Interviewer: The target is a YlxR domain-containing protein from Mycoplasmatota: MNEKNNYSRKCVVTNKIFPIDELIRFDYNKIENKVTLDLEKNKKGRGCYLLNNQELWTIFFSKKCLNRSFKTNLSSKDYEVLYKELEEVLWRKKQTE

The starting nanobody, numbered sequentially, is: EVQLVESGGGLVQPGGSLRLSCAASGRTGDTYSMGWYRQAPGKGRELVAGINSVFDSTGYADSVKGRFTISRDNAKNTLYLQMNSLRPEDTAVYYCAFSRLIPLRIRPSDVNYWGQGTLVTVSS

This is the structural model for those sequences.
């Protein structure tokens, strides 16, 4: 695994450093005050990263980790939108069992 | 630990309805998912419907979408599955499932607690 992975970032839940290809990026657009899921890691806003591990989902969503990271007040509805997008992407990998 | 007790299974004619209940007790916490799985003879357990405690988001297998409705009563700590327009292929043992993870489409091997199962038979 060495394609786009020439850097590392801190996971917002664990505070440990991981290669970028193991992380999920969320993008904060300060002008629009919007957070979106950045699967291609090509958006221009401020980034926050979550290790691609579904056990961390519980902490990430229940503690609203993006609010502190981006210093913004995202609602439960905002998190529901992100959760549904993330579940669609990651769920496919868990169905091969 | 969490204990799950299903009820409401039985014999019903095609086109009929049943409502399954799953009473949860023990240390559930506030963050989890619950769901209904089913197992027909000779097959593995498959997800039927799920709901999580954080968003009350629901999900359904394509085979039951539009016919089955999952719901939860937080005060009673009880999960329900309303099954309408039942068909013979819905015949299975239905299991209540509890997971400490919030994704709904968790593999059966990632479920933390299972109920004992309740048999649903759809036959004329």
């Amino acid at each position: 695994m060495n394609e786009k992975n020439n850097y590392s970032r801190k996971c917002v839940v664990t505070n440990k450093i991981f290669p970028i290809d193991e992380l999920i990026r969320f993008d904060y657009n300060k002008i629009e005050n919007k957070v979106t899921l950045d699967l291609e890691k090509n958006k221009k806003g401020r980034g926050c990263y979550l290790l691609n591990n579904q056990e961390l989902w519980t902490i990430f969503f229940s503690k609203k980790c993006l609010n502190r990271s981006f210093k913004t007040n995202l609602s439960s509805k905002d998190y529901e939108v992100l959760y549904k997008e993330l579940e669609e992407v990651l769920w496919r990998k868990k169905q091969t069992e | 630990e969490v204990q799950l007790v299903e009820s409401g299974g039985g014999l019903v004619q095609p086109g009929g309805s049943l409502r399954l209940s799953c009473a949860a007790s023990g240390r559930t916490g506030d963050t989890y998912s619950m769901g209904w799985y089913r197992q027909a003879p000779g097959k593995g357990r498959e997800l039927v419907a799920g709901i999580n405690s954080v968003f009350d988001s629901t999900g359904y297998a394509d085979s039951v979408k539009g016919r089955f409705t999952i719901s939860r009563d937080n005060a009673k700590n009880t999960l329900y599955l309303q099954m309408n327009s039942l068909r013979p292929e819905d015949t299975a043992v239905y299991y209540c499932a509890f997971s400490r993870l919030i994704p709904l489409r968790i593999r059966p091997s990632d479920v933390n607690y299972w109920g004992q199962g309740t048999l649903v038979t759809v036959s004329s």

Designer: All structures and outcomes here are computed, not measured.

Interviewer: Does S57T/I102L give the nanobody better affinity?

Designer: Yes, predicted affinity improves, making this our template. In CDR2, S57 only grazes the target, whereas T57 rests against target Y83 and K84, plausibly through its extra methyl. In CDR3, L102 keeps isoleucine's contacts with target W57, F61 and Y83 and adds T58. Either mutation could be responsible.

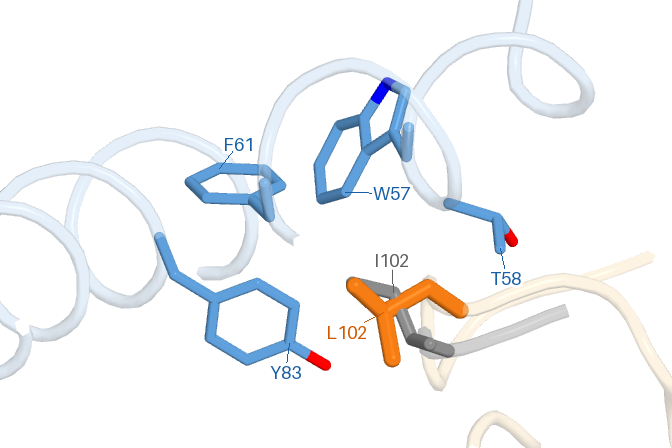
I102L, with the old side chain gray, the new one orange and target W57, T58, F61 and Y83 blue. Only one of the repeated predictions is pictured each time, with dashes for its possible hydrogen bonds; some don't hold up in repeat predictions, and the text doesn't count them.

Interviewer: Does N52K/R107P raise, lower or preserve binding?

Designer: It lowers predicted binding sharply, leaving no reliable pose. Binder N52 hydrogen-bonds to target Y83, and lysine may be too long to substitute. R107 has no steady contact in the template, but proline could distort CDR3.

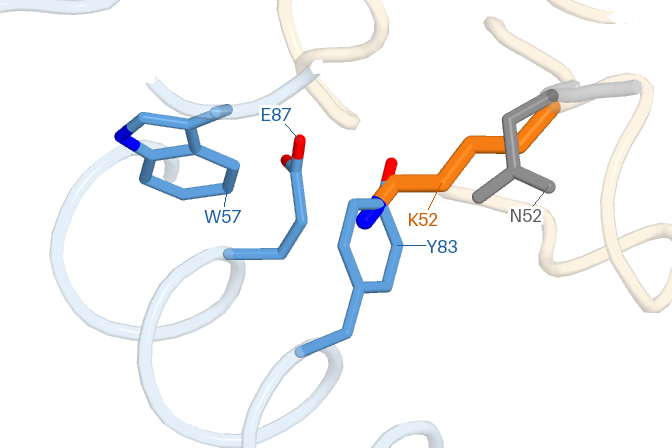
N52K overlaid on the template's pose, near target W57, Y83 and E87.

Interviewer: Does F55I/R105Y compromise binding?

Designer: Yes, severely, in the prediction. Binder F55 lies against target F61, Y79, E80 and Y83, and binder R105 along target L90, W91 and K94. The variant cannot be placed confidently, so poorer fit at either patch is only an inference.

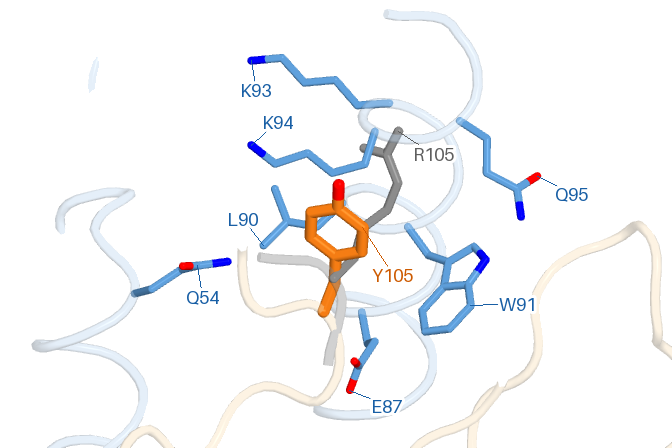
R105Y near target Q54, L90, W91 and K94.

Interviewer: Does F55W/L101N bind better than the template?

Designer: Yes, it is predicted to, and both mutations carry forward. W55 keeps phenylalanine's packing and adds hydrogen bonds to target S76 and its backbone; tryptophan offers a ring NH that phenylalanine lacks. L101 leans on target E55, while N101 only brushes E55 and T58. The new bonds may explain the gain, though neither mutation is isolated.

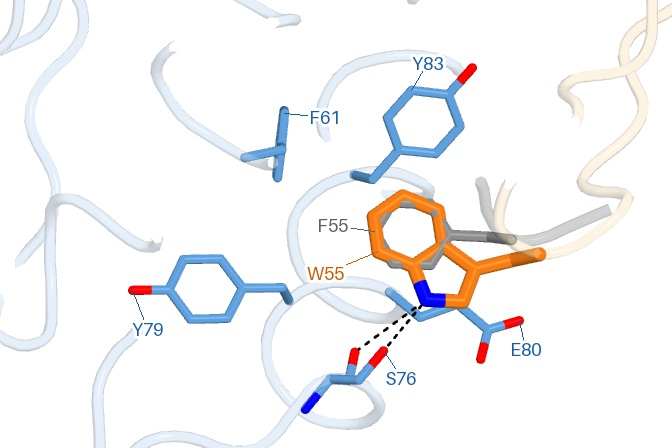
F55W among target F61, S76, Y79, E80 and Y83.

Interviewer: Which way does N52I/N101R move binding?

Designer: Far down, as modelled, with no trustworthy pose. Isoleucine cannot reproduce N52's side-chain hydrogen bond to target Y83. Arginine also adds bulk and charge where N101 hardly meets the target.

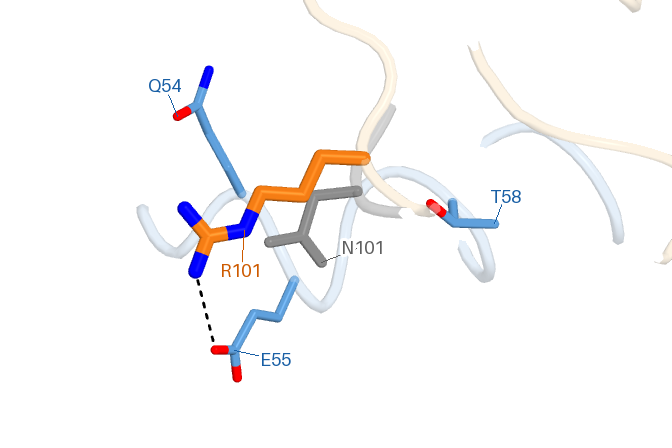
N101R near target Q54, E55 and T58.

Interviewer: Does G59S/L104F hurt binding?

Designer: Yes, the computed loss is large and the pose uncertain. G59 in CDR2 skims target W91, while binder L104 contacts W91 and E87, bonding to the latter through its backbone. Larger side chains may crowd this region.

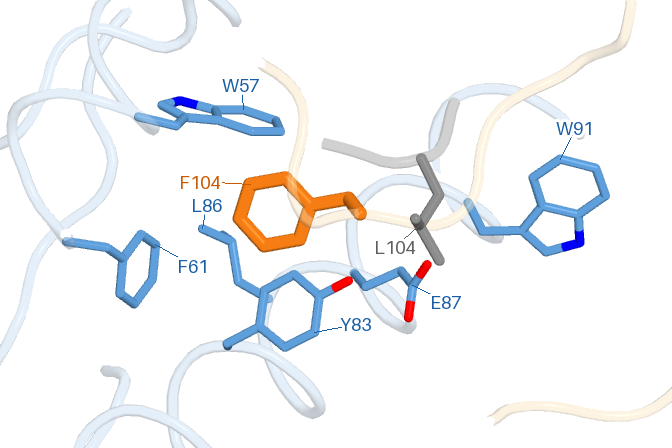
L104F near target Y83, L86, E87 and W91.

Interviewer: Does W55L/N101I improve affinity?

Designer: No, expected affinity is far poorer, and no convincing pose emerges. Leucine lacks W55's broad ring and its donor for target S76, which probably matters more than replacing the lightly engaged N101.

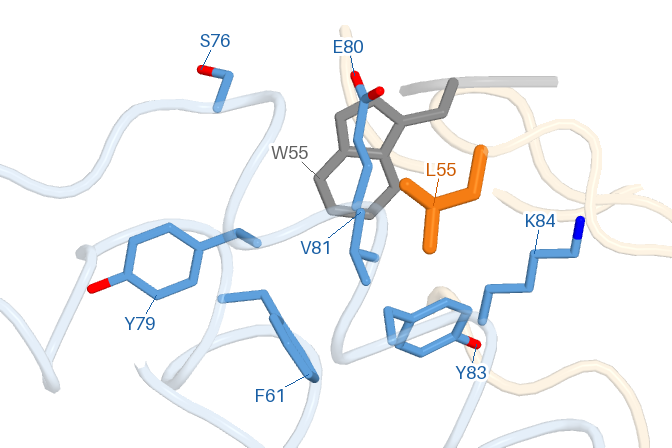
W55L among target F61, S76, Y79 and Y83.

Interviewer: Does T57R/R100M strengthen, weaken or maintain binding?

Designer: It greatly weakens predicted binding, without a dependable pose. Replacing compact T57 with arginine puts positive charge near target K84, possibly causing repulsion. R100 in CDR3 bonds to target T58 through its backbone, so that contact says little about methionine.

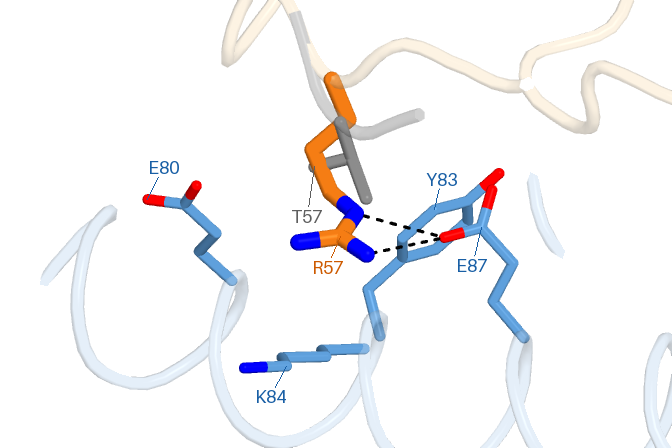
T57R near target E80, Y83, K84 and E87.

Interviewer: Does binding suffer with W55N/R105E?

Designer: Yes, heavily in the model, and the placement is unresolved. Asparagine can hydrogen-bond but cannot cover W55's aromatic patch. Glutamate shortens binder position 105, reverses its charge and cannot donate arginine's bonds to the backbone of target L90 and K94.

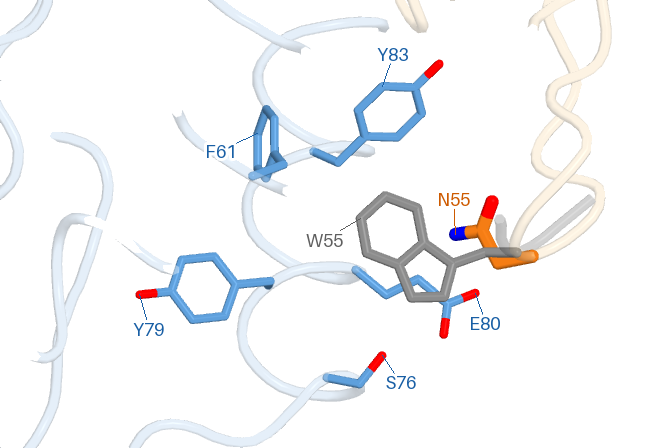
W55N overlaid on the template's pose, near target F61, S76, Y79 and Y83.

Interviewer: Is affinity higher with W55H/G59V?

Designer: No, it is predicted to be much lower, with no secure pose. Histidine offers less ring surface than tryptophan to target Y79 and Y83, and valine may not fit where glycine approaches target W91.

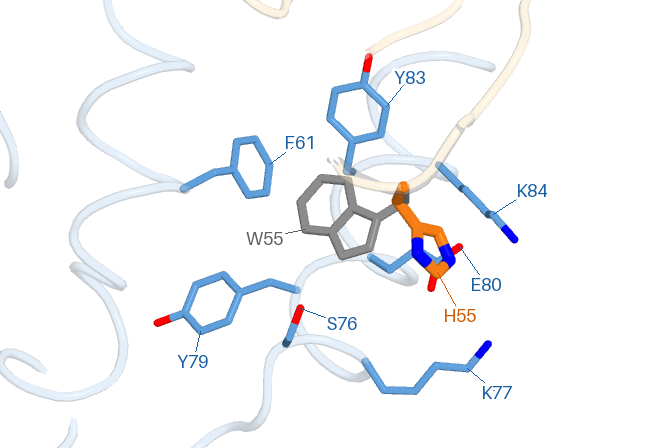
W55H overlaid on the template's pose, near target S76, Y79, E80 and Y83.

Interviewer: What does G50E/W55L do to binding?

Designer: Computed binding drops steeply, and the pose is unreliable. Leucine again removes W55's ring, while glutamate introduces a charged side chain where G50 in CDR2 just reaches target W91. Either could be costly.

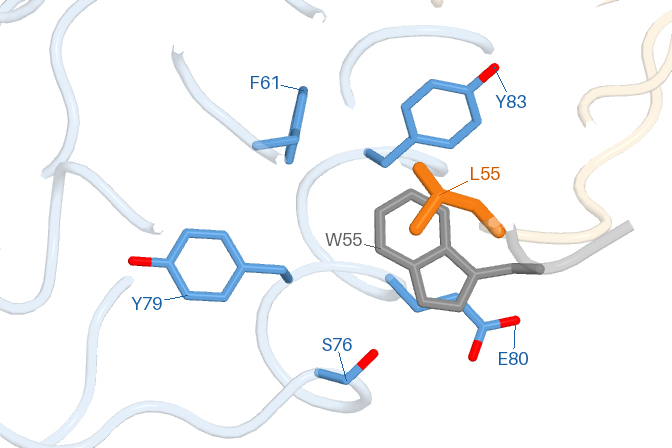
W55L overlaid on the template's pose, near target F61, S76, Y79 and Y83.

Interviewer: Does G59N/R100K impair binding?

Designer: Yes, the predicted loss is large. K100 retains the backbone bond to target T58, but N59 finds no steady partner and the nanobody shifts. Despite some new contacts, binder L47, N52 and L102 lose packing against target W91, Y83 and F61, respectively. Perhaps asparagine needs room that glycine does not.

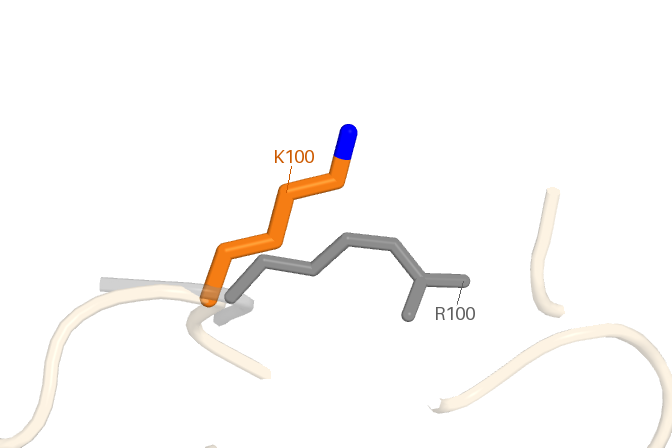
R100K, with no target residue close enough to draw.

Interviewer: Does G59V/R105E beat the template's affinity?

Designer: No, modelled affinity is far poorer, with no credible pose. Crowding beside target W91 and losing R105's bonds to the target backbone are both plausible causes, and this round cannot separate them.

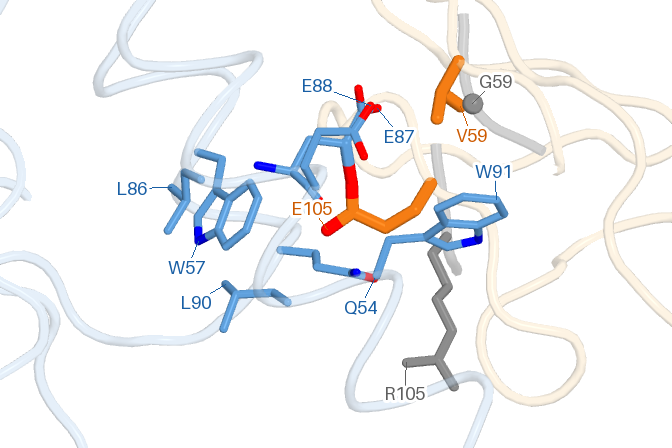
G59V/R105E near target Q54, E87, L90 and W91.

Interviewer: Does binding rise, fall or hold with T57S/N101L?

Designer: It falls in the prediction, so the template stays. Both mutations restore starting residues. L101 regains target E55, but S57 makes only glancing contact with target Y83 and K84. Binder N52 and L102 also lose some packing, suggesting a looser interface.

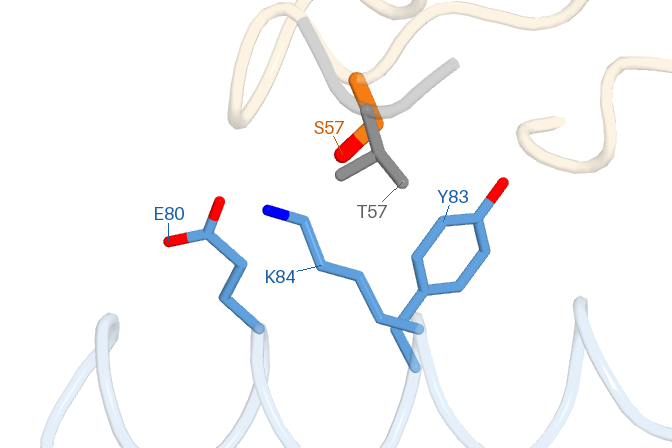
T57S near target E80, Y83 and K84.

Interviewer: Does P103F/R105Q compromise binding?

Designer: No, it is a large predicted improvement and becomes the template. In CDR3, P103 contacts target Q54 and W57, whereas F103 reaches W57, F61, Y83, L86, E87 and L90, apparently filling a largely hydrophobic groove between helices. Q105 keeps arginine's packing on target L90, W91 and K94 and its backbone bond to Q54. It loses the bonds to the target backbone but gains one from its own backbone to E87. Binder N101 now bonds to target T58, while binder W55 and L102 give up target F61. Groove filling is a likely explanation, but the mutations arrive together.

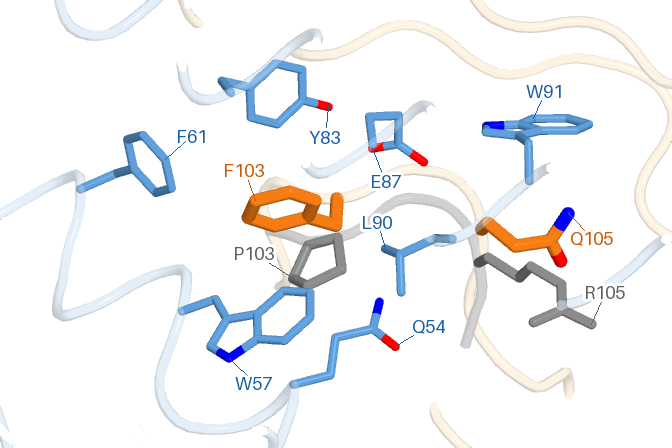
P103F/R105Q near target W57, F61, Y83, E87, L90 and W91.

Interviewer: Does G59D/L102E give better affinity?

Designer: No, predicted affinity is far poorer, and no pose is convincing. L102 nestles against target T58 and Y83, and G59 sits near target W91. Carboxylates at either site may pay heavily for shedding water.

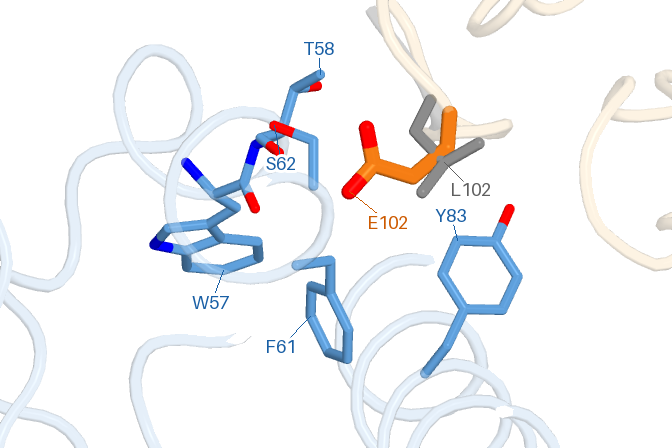
L102E overlaid on the template's pose, near target W57, T58, F61 and Y83.

Interviewer: Which design is best overall?

Designer: The one carrying F55W/S57T/L101N/I102L/P103F/R105Q, predicted to bind far better than the start: EVQLVESGGGLVQPGGSLRLSCAASGRTGDTYSMGWYRQAPGKGRELVAGINSVWDTTGYADSVKGRFTISRDNAKNTLYLQMNSLRPEDTAVYYCAFSRNLFLQIRPSDVNYWGQGTLVTVSS

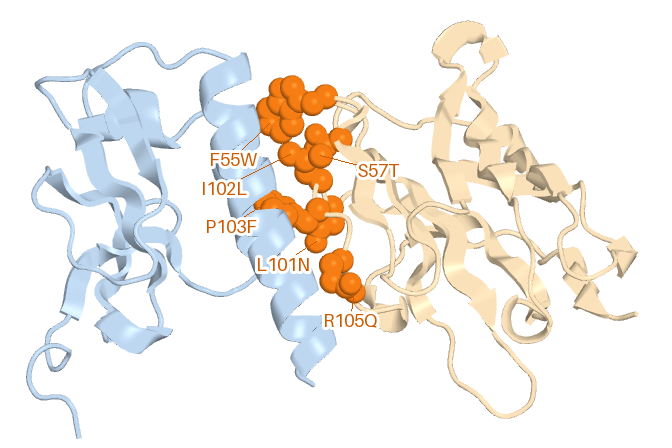
The final complex, with the target pale blue, the binder pale orange and mutated side chains as orange spheres.

Interviewer: What does this target want from a binder?

Designer: The predictions favor hydrophobic packing on its helices, edged with hydrogen bonds. In CDR2, that means a large aromatic with a donor at 55, compact threonine at 57, and asparagine at 52 bonding to target Y83. In CDR3, they favor polar asparagine at 101, leucines at 102 and 104, phenylalanine in the groove at 103, and glutamine at 105. That loop's backbone bonds to target Q54, T58, Y83 and E87.

They disfavor designs with smaller replacements for the aromatic at binder position 55, side chains on glycines 50 or 59, or acids at 102 or 105. Because every round pairs mutations, these individual preferences remain inferences.